The target is YacB, a protein from Pseudomonadota, and the chain used here may be a single domain of it. The site in question combines helices with an N-terminal strand and nearby loops.

Target sequence: MIELFWTPEAIQDRDDIYDYIEADNPVAALDLDELFEEKAALLVDHPSLGRVGRVAGTCELVAHRSYLLIYDVAGDLVRVLNVVHTSRQWPPVRE

The binder is a nanobody (VHH) of 124 residues, with three variable loops, CDR1 to CDR3, on a supporting framework.

Starting design: EVQLVESGGGVVQPGGSLRLSCAASGFTLSSYLMYWYRQAAGIERELIASILRNGSTYYADSVKGRFTISRDNSENTMYLQMNSLRAEDTGLYYCVKVDVEPLSPVLLYVVYHWGQGTLVTVSS

In silico complex, binder last:
């Protein structure tokens, strides 16, 4: 059994993205959130699908043309650490 | 009841082609992440192709450029077109439905539903 974990920060990122998009387009907000979940499930079986992340020990998957999943892999566990907009500075401002 | 029935396997010469089918019942195929796996004699199964709900596809390097996953939503059927077959492609090919079940708000696990498999043999 392979497990998928969303950190509290990643859950908050999903909620923030959902709320932002839902204001204008509730269907698009739901579709995008479901896409994030589907891409995370894919990573469980394709952990090398993403690229080496800018933060040491992490990987990045382009989940949507505007969003990245930031994740790591520890044995049989895939952890999604953040969901970030591709235009956002990543990692966040130093210190 | 979820059922996945693979067909189209057989014996083919190197360089030949086969098209595998996976007929799904008990669920709408296009609503789930779906895989093709293969298992060669030996021990190791290999995830070779994936198709997402939106139709995006991913392939293992070992088959990229030679195999194509597709689906026909009106027939509730997934396909694997295999071209330029090689001896190392011999094995049992499985269709797999992928689901995600929550254990908690933050912890999920991936659940797999497997077909019975269809045998592909590439030999001269």
């Amino acid at each position: 059994m392979i497990e998928l974990f969303w950190t509290p920060e990643a859950i908050q990122d999903r909620d923030d993205i959902y709320d932002y998009i839902e204001a204008d387009n509730p269907v698009a907000a739901l579709d995008l959130d479901e896409l994030f979940e589907e891409k995370a499930a894919l990573l469980v079986d394709h952990p090398s699908l993403g690229r080496v992340g800018r933060v040491a020990g992490t990987c990045e998957l382009v989940a949507h043309r505007s969003y990245l999943l930031i994740y790591d892999v520890a044995g049989d566990l895939v952890r999604v650490l953040n969901v970030v907009h591709t235009s956002r500075q990543w990692p966040p401002v130093r210190e | 009841e979820v059922q996945l029935v693979e067909s189209g396997g057989g014996v083919v010469q190197p360089g030949g082609s086969l098209r595998l089918s996976c007929a799904a019942s008990g669920f709408t195929l296009s609503s789930y992440l779906m895989y093709w796996y293969r298992q060669a004699a030996g021990i190791e199964r290999e995830l070779i192709a994936s198709i997402l709900r939106n139709g995006s596809t991913y392939y293992a390097d070992s088959v990229k450029g030679r195999f194509t996953i597709s689906r026909d939503n009106s027939e509730n059927t997934m396909y694997l077109q295999m071209n330029s077959l090689r001896a190392e492609d011999t094995g049992l090919y499985y269709c797999v439905k992928v689901d995600v079940e929550p254990l908690s708000p933050v912890l999920l696990y991936v659940v797999y539903h497997w077909g019975q498999g269809t045998l592909v043999t590439v030999s001269s």

Numbering runs sequentially along each chain and follows no antibody scheme. On the target, the strand includes E3 to W6, while a helical face mixes acidic E34, E37, E38 and D45 with basic K39 and nonpolar A41, L42 and V44.

All structures and outcomes here are computed, with a model's assessment of the interface standing in for an assay. Each mutant is made from the best design so far and ranked against it. The starting design has no reliably predicted position on the target.

## Mutant 1: L52P

L52P, in CDR2, gives a poorer predicted binder than the start. Neither design is placed with confidence, so contacts cannot explain the difference. Proline restricts the backbone and lacks an amide hydrogen, which may disturb the loop.

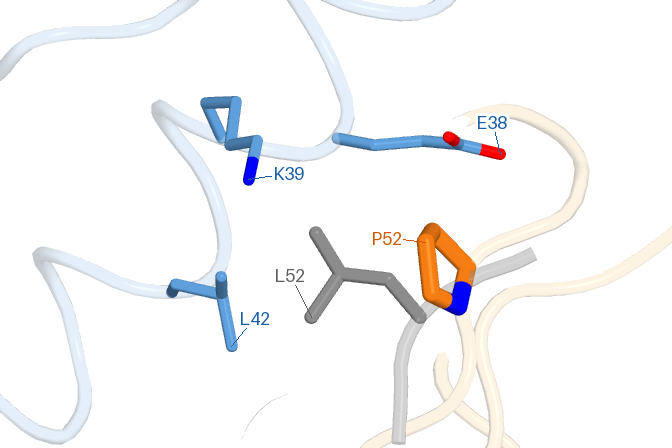
L52P is shown near target E38, K39 and L42, with the old side chain gray, the new one orange and the target's residues blue. These views use one predicted model apiece and draw its polar contacts as dashes; a bond that most other predictions lack is treated as absent in the text.

## Mutant 2: R53N

Next door in CDR2, R53N also scores below the start. A long, positive side chain becomes short and neutral, which might matter near an acidic surface, but there is still no dependable complex in which to check this.

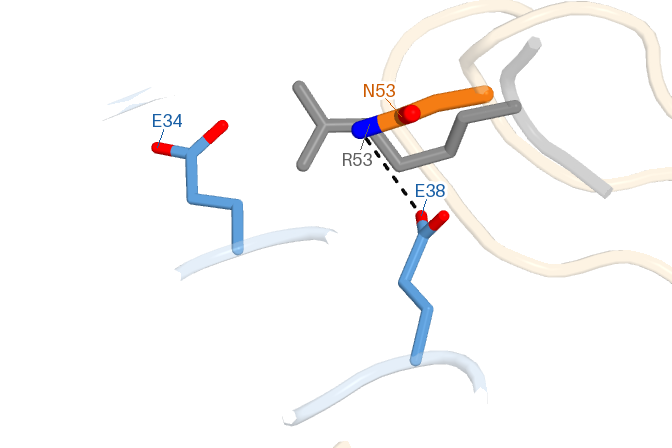
R53N is shown with target E34 and E38.

## Mutant 3: V106Q

With V106Q in CDR3, the modelled interface improves. The nanobody now takes up a definite position, with Q106 lying against target F5, W6 and P8. Its backbone hydrogen-bonds to the backbone of target W6, and so does its side chain. Valine's side chain cannot form such a bond, so the glutamine amide plausibly helps fix CDR3 along the strand. This mutant becomes the best design so far.

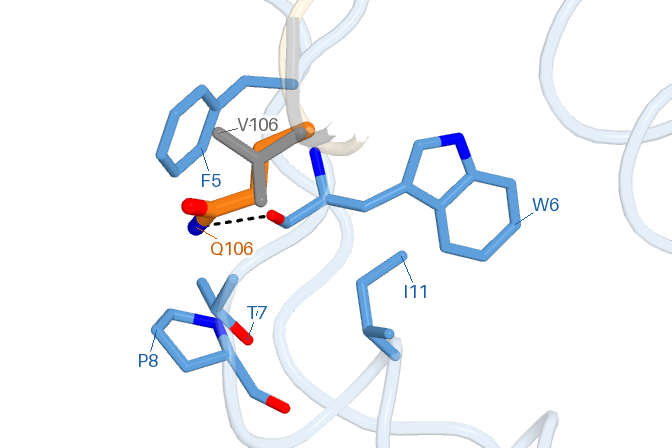
V106Q appears beside target F5, W6, T7, P8 and I11.

## Mutant 4: P105A and L108D

Together, the CDR3 mutations P105A and L108D are predicted to weaken binding greatly. Beforehand, P105 only grazes target I11, while L108 makes a main-chain hydrogen bond with target L4. Afterwards the binder's placement is uncertain. A charge beside the paired backbones could be costly, as could the loss of proline's rigidity, but the effects cannot be separated.

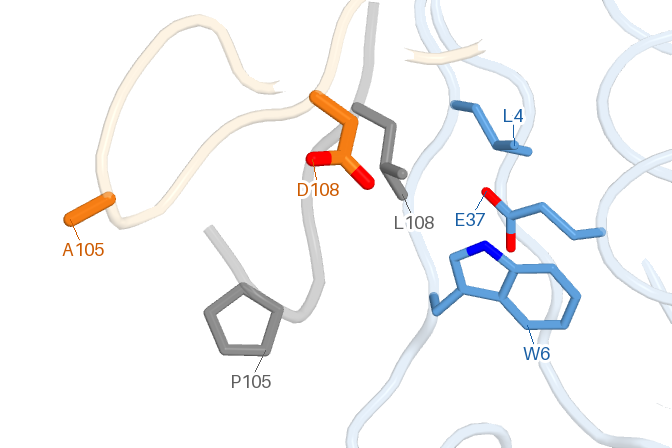
L108D and P105A are overlaid on the earlier design's pose, near target L4, W6 and E37.

## Mutant 5: L33K

The CDR1 mutant L33K is a much poorer predicted binder. L33 rests against target E38 and L42, and with lysine no convincing complex emerges. Although target E38 might seem to invite a positive partner, the position probably depends more on nonpolar packing.

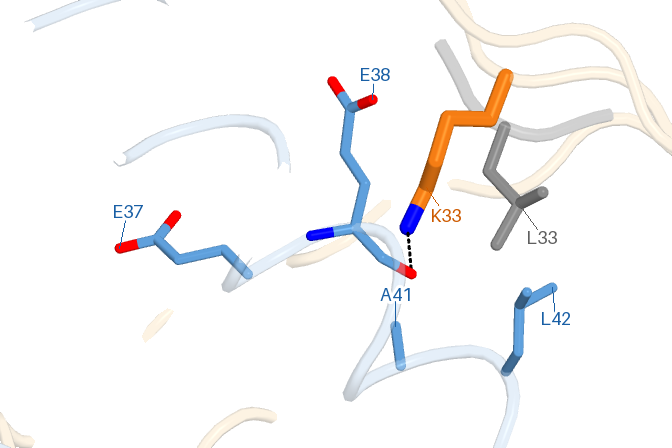
L33K is drawn with target E37, E38, A41 and L42.

## Mutant 6: L52K

Back in CDR2, L52K scores far below the best design so far. Leucine lies against target E38 and K39, whereas the lysine mutant has no settled orientation. Charged side chains have hydrocarbon stems, and leucine may suit these without bringing another positive charge close to target K39.

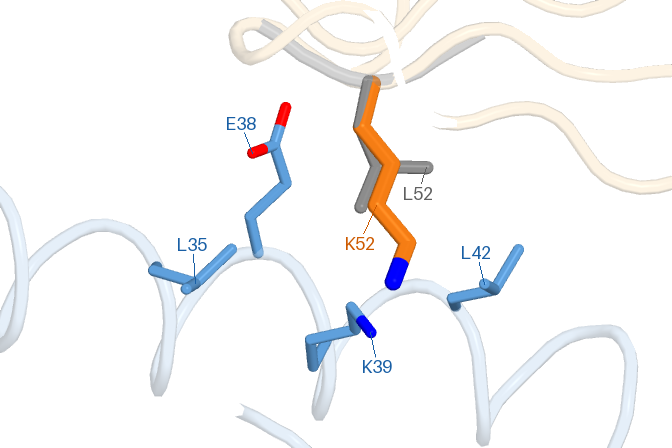
L52K is superimposed on the earlier design's pose, beside target L35, E38, K39 and L42.

## Mutant 7: Y112F

The modelled interface deteriorates sharply with Y112F, in CDR3. Y112 both touches and hydrogen-bonds to target D45. Phenylalanine keeps the ring and lacks only the hydroxyl, yet the binder can no longer be placed reliably. This suggests that the position needs a polar partner for the aspartate.

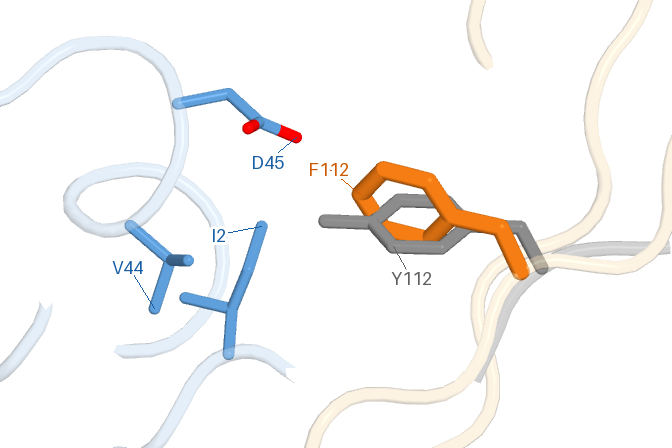
Y112F is shown near target I2, V44 and D45.

## Mutant 8: P102R and L107W

Combining P102R and L107W in CDR3 gives a far better predicted binder. P102 has no consistent partner, but R102 forms a salt bridge with target E37, despite lying near the like charge of target R14. L107 contacts target E3, whereas W107 settles against target F5 and L77, nonpolar surfaces suited to a large ring. Either mutation or both could account for the gain, and both join V106Q in the best design so far.

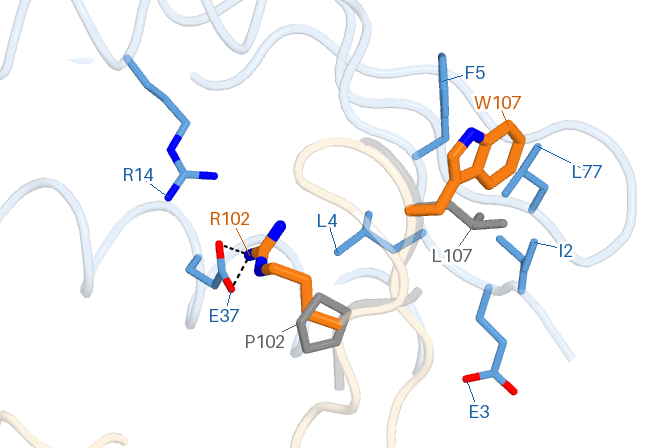
L107W and P102R appear with target residues including E3, F5, R14, E37 and L77.

## Mutant 9: L52H

L52H, in CDR2, is predicted to weaken binding considerably. Leucine's packing against target E38 and K39 gives way to an unresolved arrangement. Proline, lysine and histidine all rank below leucine here, pointing to a preference for its aliphatic shape on an unconstrained backbone.

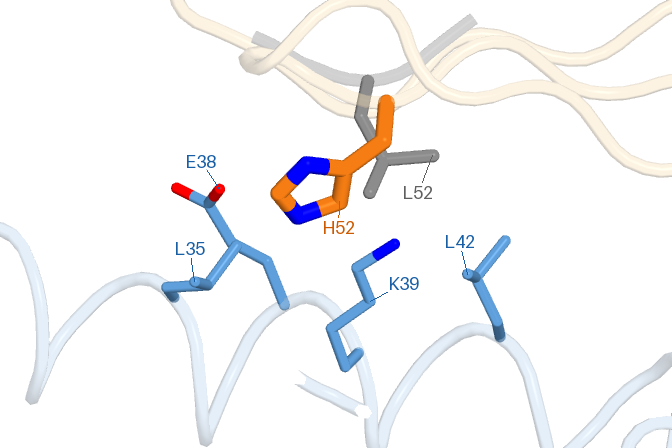
L52H is drawn beside target L35, E38, K39 and L42.

## Mutant 10: Y35K

With Y35K in CDR1, the mutant scores far below the best design so far. Y35 lies against target L42 and D45 and hydrogen-bonds to the latter. Lysine could in principle pair with that aspartate, but the prediction yields no trustworthy complex. The likely explanation is that tyrosine supplies a broad ring and a well-placed hydroxyl together.

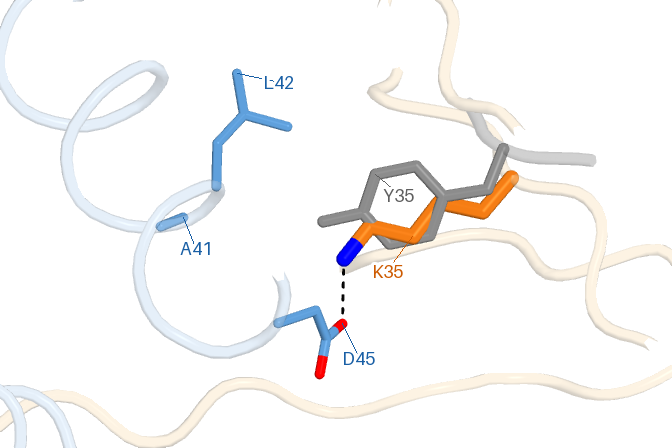
Y35K is shown with target A41, L42 and D45.

## Mutant 11: R53Y

R53Y makes the nanobody a much poorer predicted binder. From CDR2, R53 nestles against target E34 and E38 and forms salt bridges with them. It also hydrogen-bonds to the backbone of target E34, and through its own backbone to target E38. Tyrosine leaves the placement in doubt, plausibly because it lacks the charge and flexible reach, as does the asparagine tried earlier.

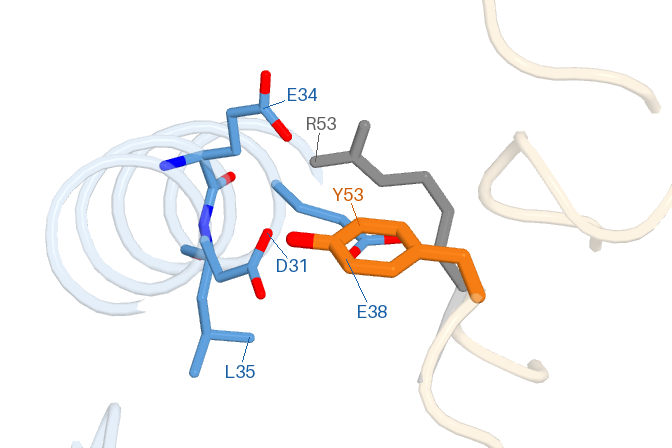
R53Y is overlaid on the earlier design's pose, near target D31, E34, L35 and E38.

## Mutant 12: R53W and Y59T

When CDR2 carries both R53W and Y59T, the modelled interface deteriorates severely. No clear binding mode remains. Tryptophan cannot reproduce arginine's pairing with target E34 and E38, while Y59 has only a glancing contact with target H46 to lose. The R53Y result makes position 53 the likelier cause, though Y59T is not tested alone.

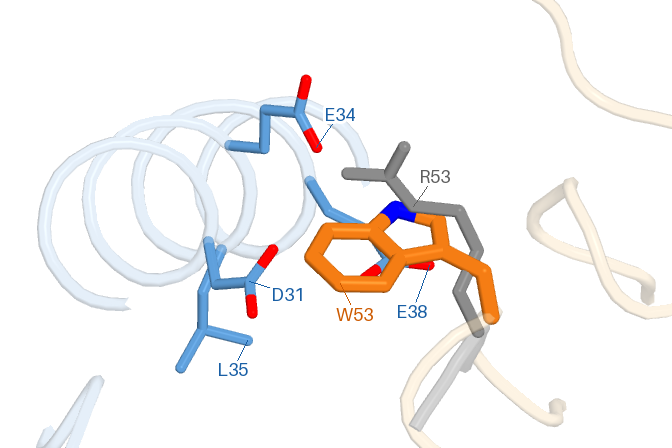
R53W is superimposed on the earlier design's pose, with target D31, E34, L35 and E38.

## Mutant 13: L33T

In CDR1, L33T scores below the best design so far. The complex stays well defined: T33 hydrogen-bonds to target E38 in place of leucine's packing against target E38 and L42, and binder W107 gains contact with target E3. These additions apparently do not repay the lost nonpolar surface, a reading that also fits L33K. A new hydrogen bond is not automatically a gain, since its partners must first give up water.

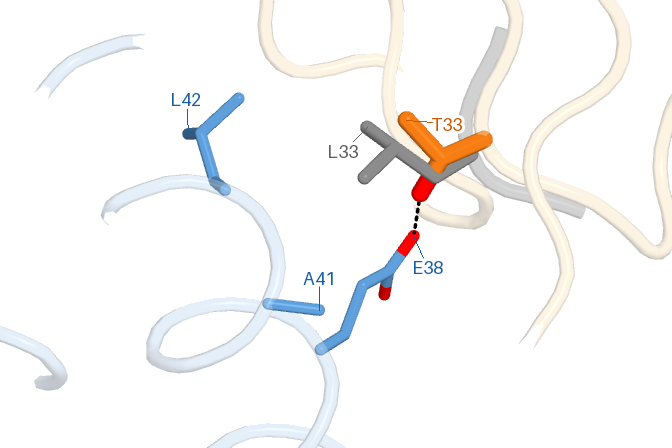
L33T appears next to target E38, A41 and L42.

## Mutant 14: Y58F and Y112D

Pairing Y58F in CDR2 with Y112D in CDR3 is predicted to weaken binding greatly. Y58 hydrogen-bonds to target K39 and leans on target K39, L42 and L49, while Y112 bonds to target D45. The mutant, which cannot be positioned with confidence, loses both hydroxyls and may set an acid against target D45. Repulsion is a reasonable suspect, but each mutation's share is unknown.

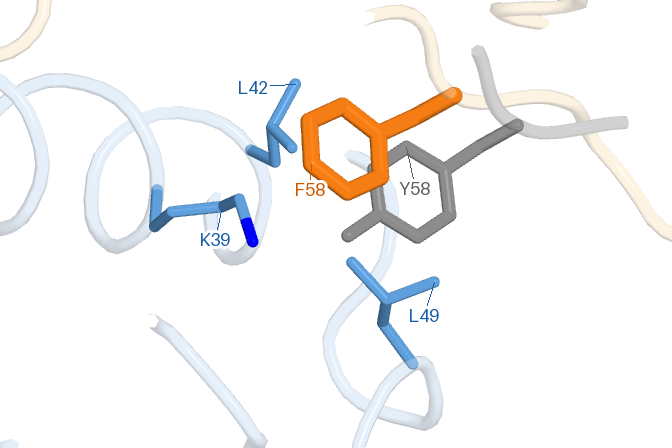
Y58F is drawn with target K39, L42 and L49.

## Mutant 15: P105W

P105W, in CDR3, leaves predicted binding about the same. Proline and tryptophan alike only brush target W6 and I11, so the extra bulk seems to find little use. P105 is retained.

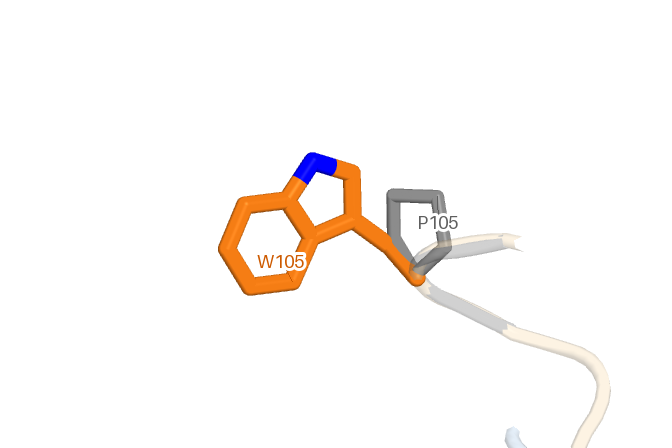
P105W is shown with no target residue close enough to be drawn.

## Mutant 16: Y112R

The CDR3 mutation Y112R is predicted to strengthen binding. Where tyrosine touches and hydrogen-bonds to target D45, arginine forms salt bridges with target D45 and E3. A need for a hydrogen-bond donor, ideally a positive one, would fit every variant here, since neither phenylalanine nor aspartate offers one. Y112R is carried into the best design so far.

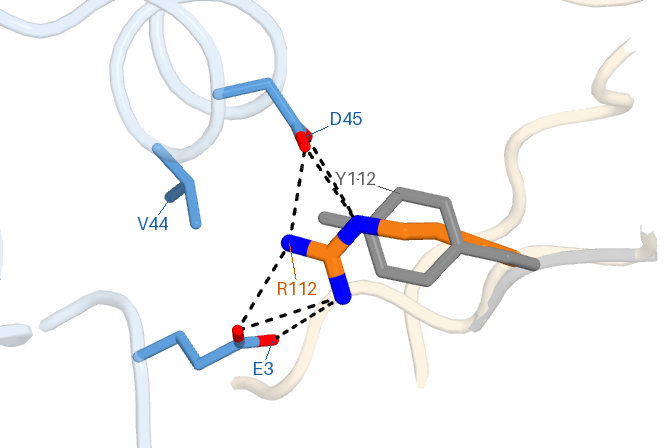
Y112R appears beside target E3, V44 and D45.

## Mutant 17: Y109K

Y109K, also in CDR3, scores about level with the best design so far. Tyrosine contacts target M1 and I2, while lysine keeps only the contact with M1. Packing by this side chain at the target's N terminus appears to matter little, and Y109 stays.

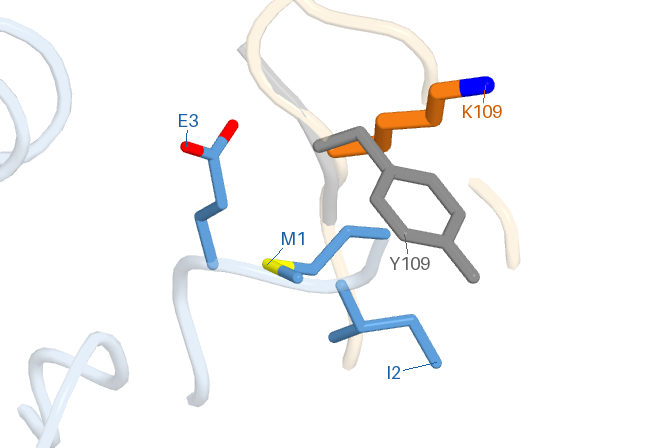
Y109K is shown near target M1, I2 and E3.

## Mutant 18: V100I

With V100I in CDR3, predicted binding is essentially unchanged. Valine just reaches target A41, and the larger isoleucine sits against target E37 and A41. The added contact brings no clear benefit, for reasons the contacts do not reveal, so V100 is kept.

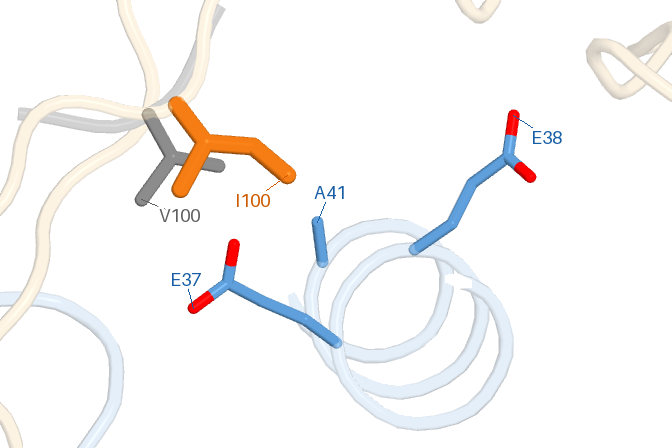
V100I is drawn with target E37, E38 and A41.

## The resulting design and its interface

The best design overall is mutant 16, which carries P102R, V106Q, L107W and Y112R. It is a far better predicted binder than the start, and its interface is modelled with confidence.

Final design: EVQLVESGGGVVQPGGSLRLSCAASGFTLSSYLMYWYRQAAGIERELIASILRNGSTYYADSVKGRFTISRDNSENTMYLQMNSLRAEDTGLYYCVKVDVERLSPQWLYVVRHWGQGTLVTVSS

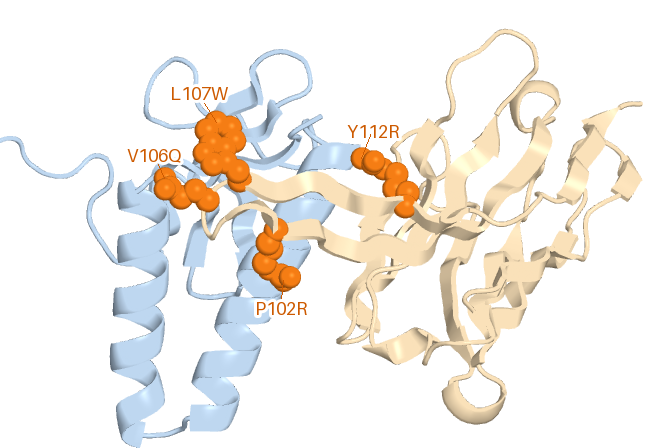
The whole final complex shows the target in pale blue and the binder in pale orange, with side chains that differ from the start as orange spheres.

Along the target's N-terminal strand, the predictions favor a CDR3 that pairs through its backbone. Binder Q106 bonds to target W6, L108 to target E3 and L4, and V110 to target E3. Glutamine at 106 adds a side-chain hydrogen bond, and aromatic W107 covers target I2 and F5.

Facing the target's acidic residues, they favor arginine. In the final complex, binder R53 pairs with target E34, R102 with target E37, and R112 with target E3 and D45. The support for R102 and W107 applies only to the two together.

Against the helical face, they favor leucine at binder positions 33 and 52 for packing around target E38, and tyrosine at 35 for both packing and a hydrogen bond to target D45. Binder Y58 plays a similar part at target K39, though it is never varied alone. Framework Y37 and L47 also meet target D45 but are untested.

The changes to avoid, according to the predictions, are lysine at binder positions 33, 35 or 52, polar substitutes for those leucines, proline at 52, loss of the positive charge at 53 and loss of a donor at 112. Positions 100, 105 and 109 tolerate the single mutations tried, without clear gain. Positive charge appears to suit this target where it can reach an acidic partner while leaving the packing around target E38 and L42 intact.